# Fitting a helical minibinder to a PARP catalytic domain

An exposed leucine on a β-strand lay at the centre of this binding site, between a proline-containing loop and the end of a helix. The target was a PARP catalytic domain-containing protein from Percomorphaceae, and the binder was a 65-residue miniprotein that faced it with helices 1 and 3.

Target sequence: MYFQWAEDDFLPPGVIRVDCEGPRDGTTYVMYHGTTSARAKSILMTGFHQSPDGMLGPGVYLSRDLEKASRYPIGHPEYDRVVIKVIVNVGKVIVINYQNHPLKKTWQYNGYNTAWVPPGCGMVKSGLEENCVWDTSRILIIGTIEPKPVQGAWGSAWGSAWGYR

Starting binder: MKFFSEISRIALMELIRAFVEGKSVDEILKKYRDKAKELSAEDREQFIQRLEKIKRFAKEFAAKQ

Here is the predicted structure of the unmutated complex.
């Protein structure tokens, strides 16, 4: 079974979806957080809480790439995933592009508001970007995106070829 | 919690417009605080905190226009 992850066109003025480079200081972006259905319900009620320890230390892990976010959590059944759509004022950004970066887990205490892992730098297995935002007040939830099954046997070209015209 | 996210979008756009036009936001905020009275006390507290965050974002976006 295949799933579609489609979002609506809502975009507040001054908010950026994706540009060609990493997030720019002081800019507000649409970002996405892939999680389980159960965790999404908690996040919608009480807001994000920092992950206690991740690749970039404590923070909220987000991507500007919806398709990437929809793959998470890795190994969790896709029908039970939810993508939370947010806007984030990234503040001051640090680029962390190799495993032994001296601020890899301490950028939060060194005047940075967002840590960005570039795509293709060898830190993220998918090869896709990652953002970590420590200050949850910078994150505003503006919606969720749920997986919609692509019709298989009943109403798709596959399912209707024999039984329906 | 589709309710919270839909109201957040609507409130965000109303507040952005008011800030851009140089209008007071007090009546808009009162409208949403009054709507929050229909929620349980716990849900109301979470919504009020979210409304304050929405106001900050809206003011920031308006200043960048």
């Amino acid at each position: 079974m295949y799933f579609q992850w489609a979002e609506d066109d809502f975009l507040p003025p001054g908010v950026i979806r994706v540009d060609c480079e990493g997030p720019r200081d002081g800019t507000t972006y649409v970002m996405y957080h892939g999680t389980t259905s159960a965790r999404a319900k908690s996040i919608l009620m009480t807001g994000f809480h920092q992950s206690p320890d991740g690749m970039l230390g404590p923070g909220v892990y987000l991507s500007r790439d919806l398709e990437k976010a929809s793959r998470y959590p890795i190994g969790h059944p896709e029908y039970d995933r939810v993508v939370i759509k947010v806007i984030v004022n990234v503040g001051k950004v640090i680029v962390i592009n190799y495993q032994n970066h001296p601020l890899k887990k301490t950028w939060q205490y060194n005047g940075y508001n967002t840590a960005w892992v570039p795509p293709g730098c060898g830190m993220v297995k998918s090869g896709l970007e990652e953002n970590c935002v420590w200050d949850t007040s910078r994150i505003l939830i503006i919606g969720t995106i749920e997986p919609k099954p692509v019709q298989g046997a009943w109403g798709s070209a596959w399912g209707s070829a024999w039984g329906y015209r | 919690m589709k309710f919270f996210s839909e109201i957040s979008r609507i409130a965000l756009m109303e507040l952005i417009r008011a800030f851009v036009e140089g209008k007071s936001v007090d009546e808009i905020l009162k409208k949403y605080r009054d709507k929050a009275k229909e929620l349980s006390a716990e849900d109301r507290e979470q919504f009020i905190q979210r409304l304050e965050k929405i106001k900050r974002f809206a003011k920031e976006f308006a200043a960048k226009q």

All structures and outcomes here were computed, so statements about binding describe modelled interface quality, untested by experiment. Each round made one or more replacements in the working design, the best binder up to that point.

## Helix 3 along the target's strands and helix

Round 1 introduced p.Gln46Tyr, early in helix 3, and was predicted to strengthen binding. Glutamine had only grazed target Met45 and Thr46, whereas tyrosine rested against both, and binder Phe4 and Asp43 also reached Met45. A broad ring can cover a methionine well, although these contacts alone did not establish the cause of the gain. Tyr46 entered the working design.

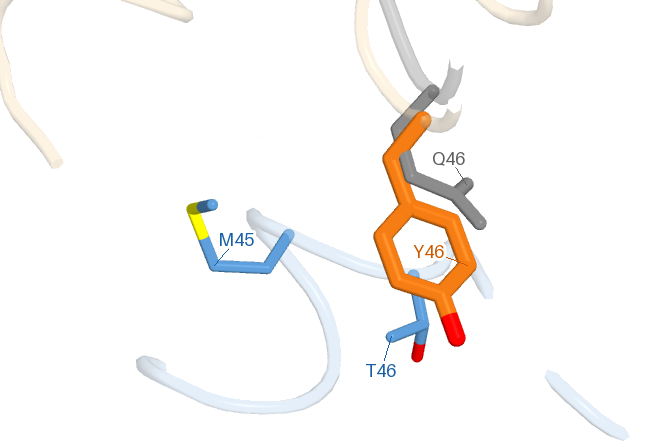
The p.Gln46Tyr replacement beside target Met45 and Thr46, with the old side chain gray, the new one orange and target residues blue. Throughout, dashed lines are the polar contacts of just the one model drawn; the description keeps to bonds found in a majority of the models.

In round 2, p.Phe57Tyr was predicted to destabilize the complex severely. Phenylalanine had nestled among target Ile87, Arg138 and the central leucine, Leu140, but with tyrosine the binder could not be placed reliably. The added hydroxyl may have lacked room or a hydrogen-bond partner in this largely nonpolar spot. Phe57 stayed.

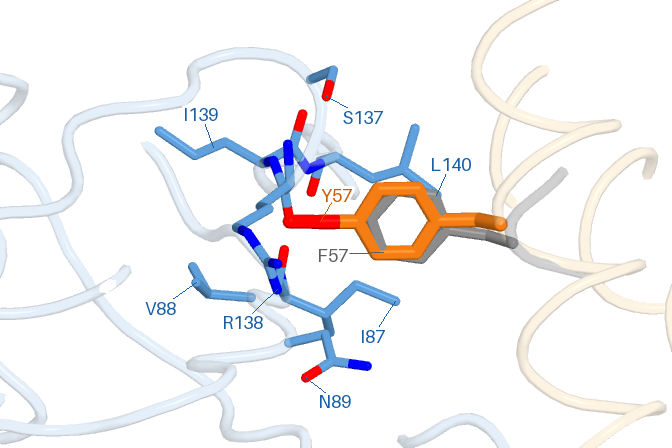
Position 57 in p.Phe57Tyr, with target residues including Ile87, Arg138 and Leu140.

Round 3 tested p.Phe61Leu, one turn further along, and predicted binding was much stronger. The ring had touched target Pro12, Val15, Thr28 and Ile87; leucine kept Val15 and Thr28, left the others and added Gly14. Binder Phe57 now reached target Thr28, and binder Lys2 formed a salt bridge with target Glu146, although some packing elsewhere was lost. An aliphatic side chain may have fitted beside this loop more comfortably than a rigid ring. Leu61 was carried forward.

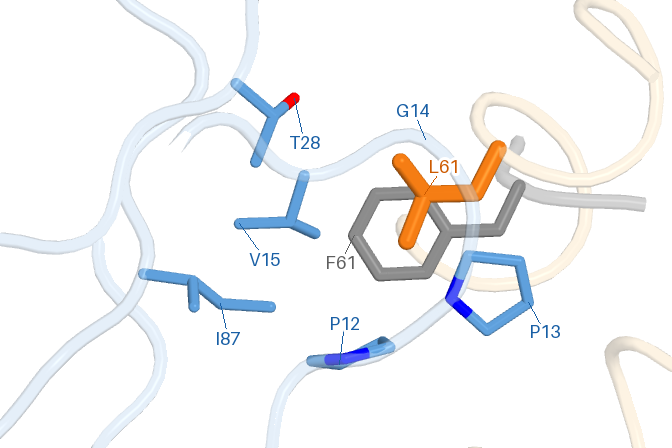
The p.Phe61Leu replacement among target Pro12, Pro13, Gly14, Val15, Thr28 and Ile87.

## The amino terminus, the central strand and the neighbouring helix

Round 4 combined p.Met1Phe/p.Leu12Met/p.Lys53Glu, which underperformed in silico and was dropped. At the binder's tip, Phe1 kept target Leu44 but lost Met45, while Met12 in helix 1 extended from target Pro12 to Ile87 and Leu140. In helix 3, Lys53 had hydrogen-bonded to the backbone of target Thr136 and Ile139, whereas glutamate merely brushed Leu140. A carboxylate cannot donate hydrogen bonds to backbone carbonyls, making this a plausible cause, though it was not tested alone.

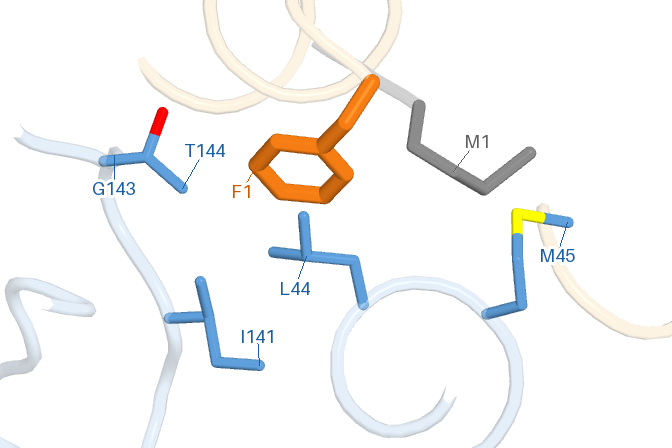
The p.Met1Phe replacement near target Leu44, Met45 and Ile141.

With p.Tyr46Lys in round 5, predicted binding was essentially unchanged. Tyrosine had covered target Met45 and Thr46 and bonded to the Leu44 backbone. Lysine only skimmed Met45 and Thr46, but binder Arg50 picked up a bond to Leu44, perhaps compensating. The ring's packing therefore seemed dispensable, although Tyr46 remained.

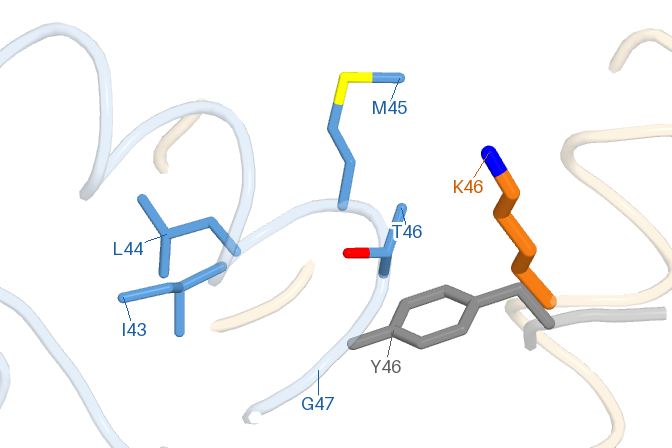
The p.Tyr46Lys replacement beside the target stretch from Ile43 to Gly47.

Round 6 placed p.Lys2Tyr at the start of helix 1 and was predicted to be neutral. The salt bridge to target Glu146 gave way to contact with target Leu44. Exposed salt bridges often contribute little because water competes for both charges, which may explain the even trade. Lys2 was retained.

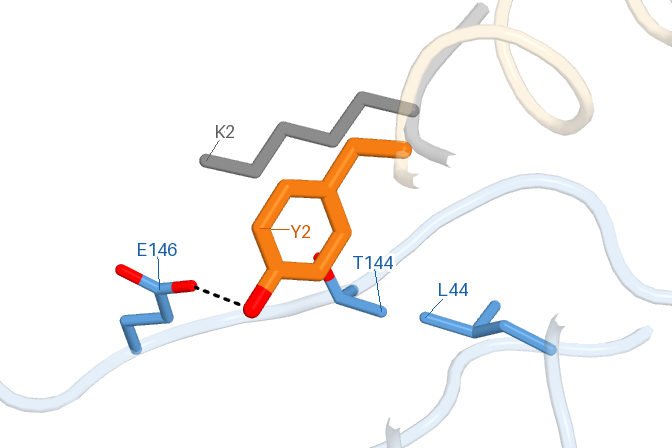
Position 2 in p.Lys2Tyr, with target Leu44, Thr144 and Glu146.

## Helix 1 and its surroundings

In round 7, p.Leu12Glu was predicted to be strongly deleterious. Leucine had lain against target Pro12, but glutamate ended up just within reach of target Leu44 as the binder shifted. Binder Arg9 lost its salt bridge to target Asp8, which paired with binder Arg17 instead. The cost of burying a charge against a nonpolar surface probably drove the rearrangement, and Leu12 stayed.

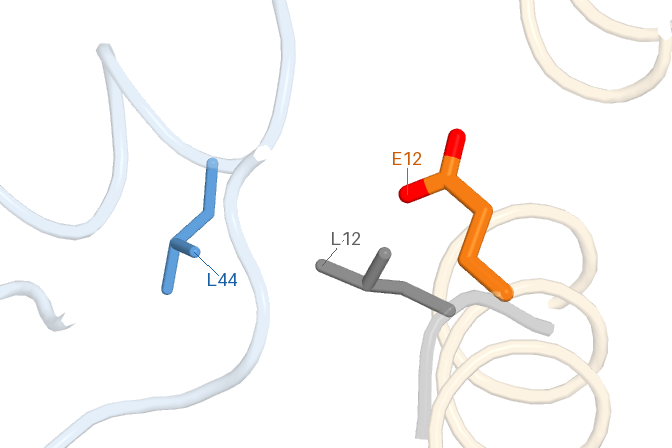
The p.Leu12Glu replacement near target Leu44, with the old binder laid onto the new pose.

Round 8 tried p.Ser8Asn, which performed on a par with the working design in silico. Serine had scarcely reached target Ile141, while asparagine hydrogen-bonded to its backbone. Such a bond replaces bonds to water, so its net value may have been small. The replacement was not kept.

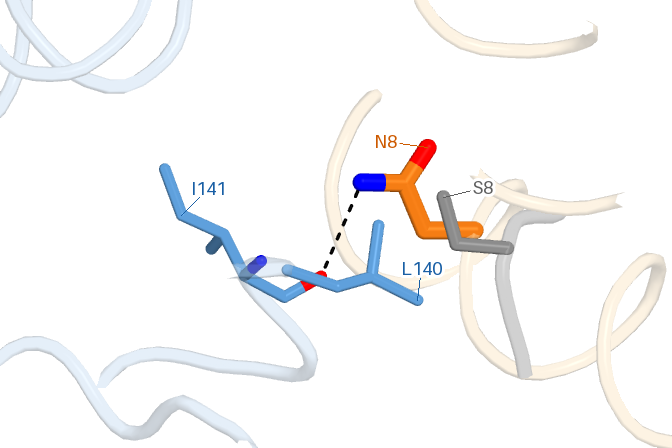
The p.Ser8Asn replacement beside target Leu140 and Ile141.

Round 9, p.Met1Asn, was predicted to be neutral. Methionine had leaned on target Leu44 and Met45, and asparagine made only glancing contact with them. Chain ends tend to be mobile, so this packing probably mattered little. Met1 remained.

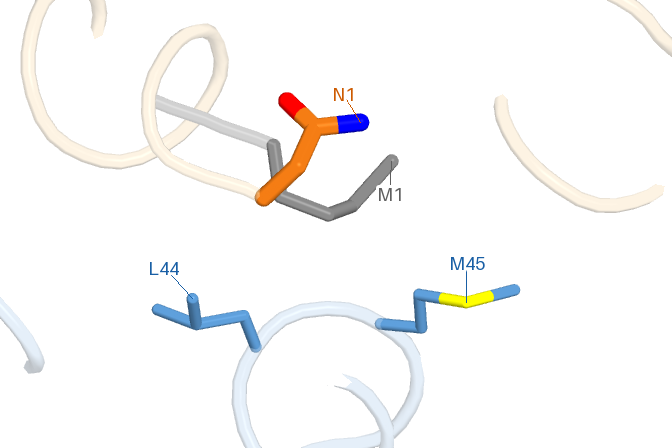
Position 1 in p.Met1Asn, with target Leu44 and Met45.

Round 10 paired p.Arg9Ile/p.Ile54Glu and was predicted to weaken binding greatly. Arg9 had bridged to target Asp8, lain against Phe10 and bonded to the Ile142 backbone. In the shifted complex, Ile9 instead met target Ser37, Lys41 and Thr144. Position 54 in helix 3 still touched target Leu140, but now set a charge against it. Either the lost polar anchor or this mismatch could have been responsible, and both replacements were discarded.

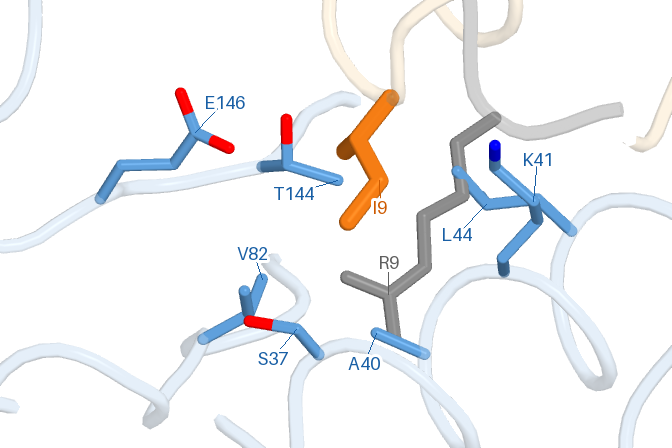
The p.Arg9Ile replacement near target Ser37, Lys41 and Thr144, with the old binder superimposed on the new pose.

In round 11, p.Ser5Val/p.Glu45Lys outperformed the working design in silico. Valine, like serine, only grazed target Leu44 and the stretch from Ile141 to Gly143, and position 45 in helix 3 had no lasting target contact in either form. Elsewhere, binder Phe4 and Asp43 regained target Met45 and binder Leu12 regained target Leu140, while the Lys2 salt bridge disappeared. Contacts at the replaced positions did not explain the gain. Both replacements were carried forward.

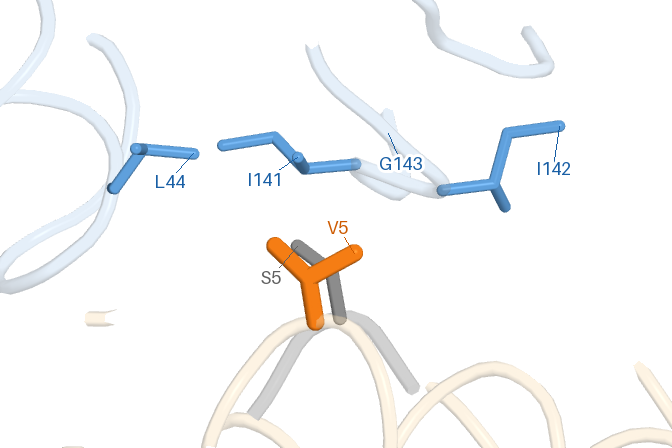
The p.Ser5Val replacement facing target Leu44, Ile141, Ile142 and Gly143.

## The two-helix face and its margins

Round 12 brought together p.Arg9Leu/p.Ile16Val/p.Phe57Glu, and predicted binding was far weaker. No dependable arrangement of the complex emerged, so new contacts could not be read. Previously, Arg9 had paired with target Asp8, Ile16 had touched target Pro13, and Phe57 had covered target Ile87 and Leu140. Removing a paired charge while adding one to a nonpolar patch seemed unfavorable, but the individual effects were inseparable. None was kept.

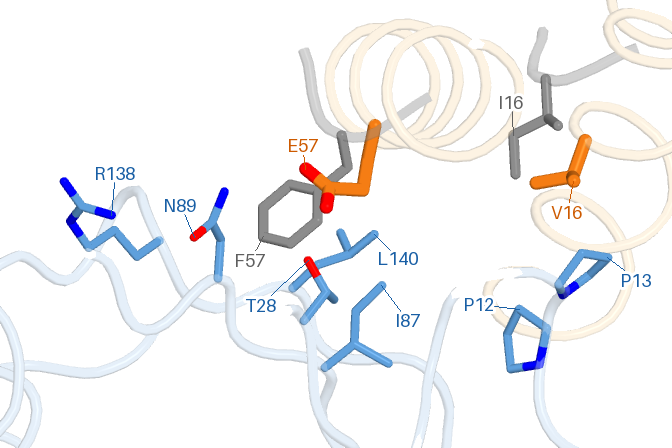
The p.Phe57Glu and p.Ile16Val replacements, with target residues including Pro13, Ile87, Arg138 and Leu140.

Round 13 made p.Arg50Val in helix 3 and left predicted binding about the same. Arginine's hydrogen bond to the target Leu44 backbone vanished, and valine hardly reached target Leu140. Binder Tyr46 gained packing and a backbone hydrogen bond at target Gly47, possibly offsetting the loss. Arg50 stayed.

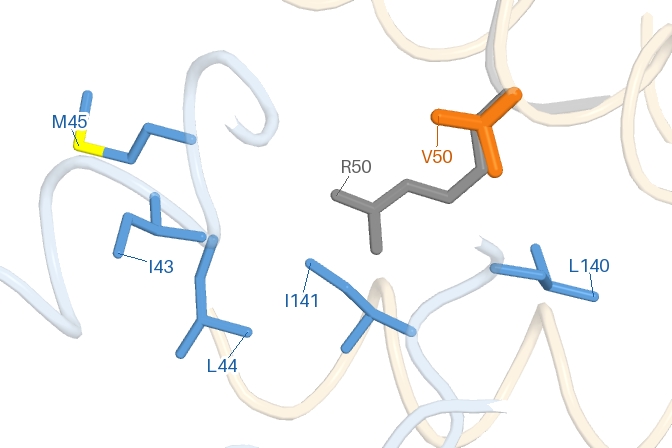
Position 50 in p.Arg50Val, near target Leu44, Met45 and Leu140.

In round 14, p.Gln49Lys was predicted to be neutral. Neither side chain at this helix 3 position engaged the target consistently, so the added charge presumably had little to act on. It was not adopted.

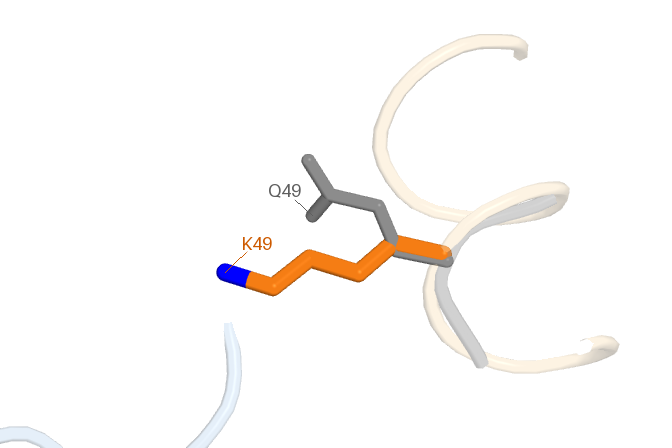
The p.Gln49Lys replacement, with no target residue near enough to be drawn.

Round 15 tested p.Arg9Glu/p.Asp43Gly/p.Tyr46His, which was predicted to destabilize the complex. Glu9 still touched target Phe10, but lost the backbone bond to Ile142 and put a negative charge beside target Asp8. Gly43 gave up contact with target Met45, while His46 preserved tyrosine's contacts with Met45 and Thr46. Charge repulsion was a likely contributor, though glycine could also have loosened helix 3. The set was dropped.

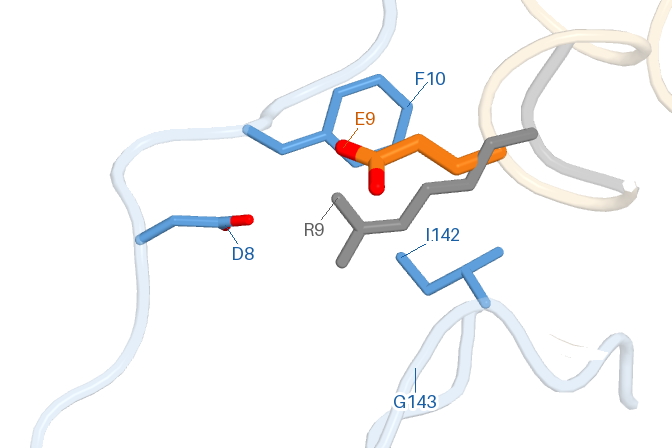
The p.Arg9Glu replacement beside target Asp8, Phe10, Ile142 and Gly143.

Round 16 changed helix 1 with p.Ile7Asn/p.Ser8Thr/p.Ile10Lys and was predicted to be beneficial. Where serine had brushed target Ile141, Thr8 settled against target Leu140, and binder Arg50 gained a bond to the target Met45 backbone. Binder positions 7 and 10 had no persistent target contact before or after. Threonine's methyl group may have helped, as may exchanging two isoleucines outside the interface for polar residues. All three joined the working design.

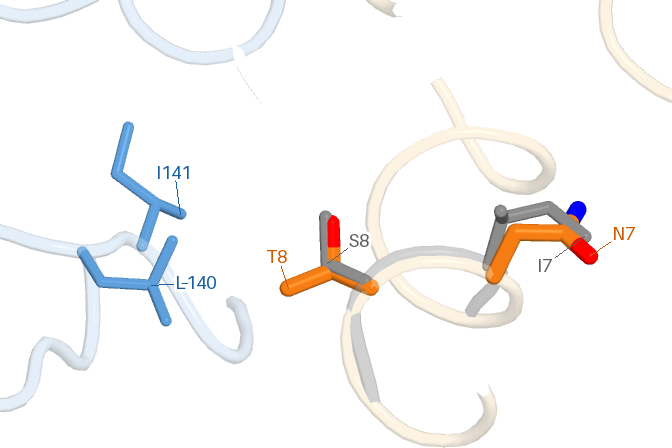
The p.Ser8Thr and p.Ile7Asn replacements, with target Leu140 and Ile141.

## The ends of helix 3

In round 17, p.Tyr46Lys/p.Ala63Lys roughly matched the working design in silico. Lys46 again loosened contact with target Met45 and Thr46, position 63 stayed clear of the target, and binder Arg56 lost a backbone bond to target Ser137. As in round 5, position 46 appeared not to need a ring. Neither replacement was kept.

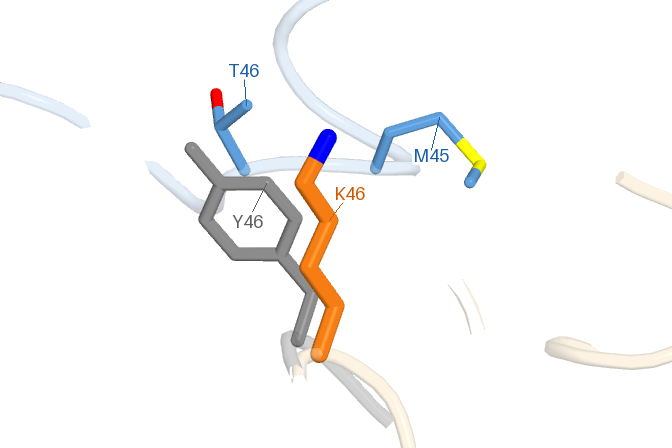
The p.Tyr46Lys replacement next to target Met45 and Thr46.

Round 18 tried p.Leu61Met, and predicted binding held steady. Leucine had contacted target Gly14, Val15 and Thr28, whereas methionine turned to Pro12 and Ile87, which phenylalanine had also touched. This suggested that a nonaromatic hydrophobic side chain mattered more than its exact partners. Leu61 remained.

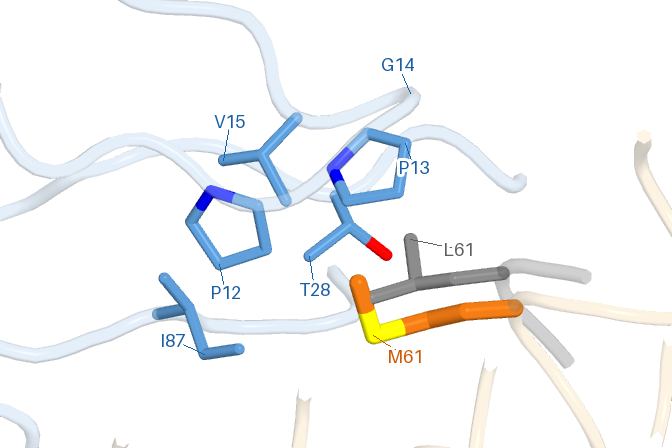
The p.Leu61Met replacement among target Pro12, Gly14, Val15, Thr28 and Ile87.

## The whole interface

The best design overall came from round 16 and carried p.Ser5Val/p.Ile7Asn/p.Ser8Thr/p.Ile10Lys/p.Glu45Lys/p.Gln46Tyr/p.Phe61Leu. Its predicted binding was much stronger than that of the starting binder, and its interface was modelled with confidence.

Final binder: MKFFVENTRKALMELIRAFVEGKSVDEILKKYRDKAKELSAEDRKYFIQRLEKIKRFAKELAAKQ

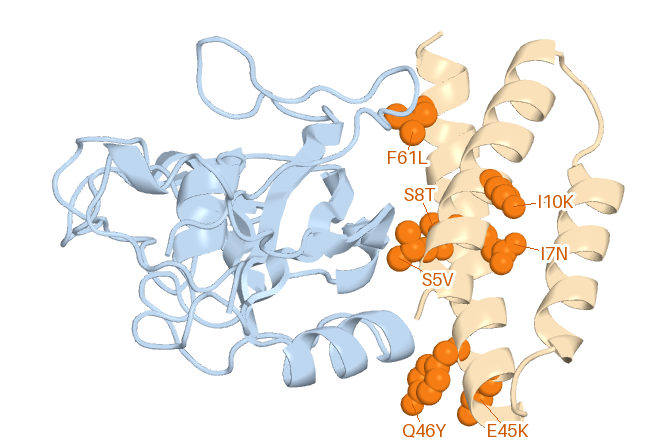
The final complex, with the target pale blue, the binder pale orange and side chains that differ from the start as orange spheres.

The predictions favored a nonpolar binder face over target Pro12, Ile87 and Leu140, built on Leu12 and Phe57, with leucine or methionine in preference to phenylalanine at position 61. Binder Met13, Ile16 and Ile54 completed that face but were not probed individually. Around it, the models favored Arg9 for target Asp8 and Lys53 for the target backbone, although that evidence came from combined replacements. Tyrosine or lysine served at binder position 46, Val5 and Thr8 belonged to favorable combinations, and positions 1, 2, 49 and 50 tolerated the alternatives tried.

The clearest changes to avoid, by prediction, were a negative charge at binder position 12 and a hydroxyl on the ring at 57. Combinations that removed Arg9 or placed glutamate at 53, 54 or 57 were also disfavored.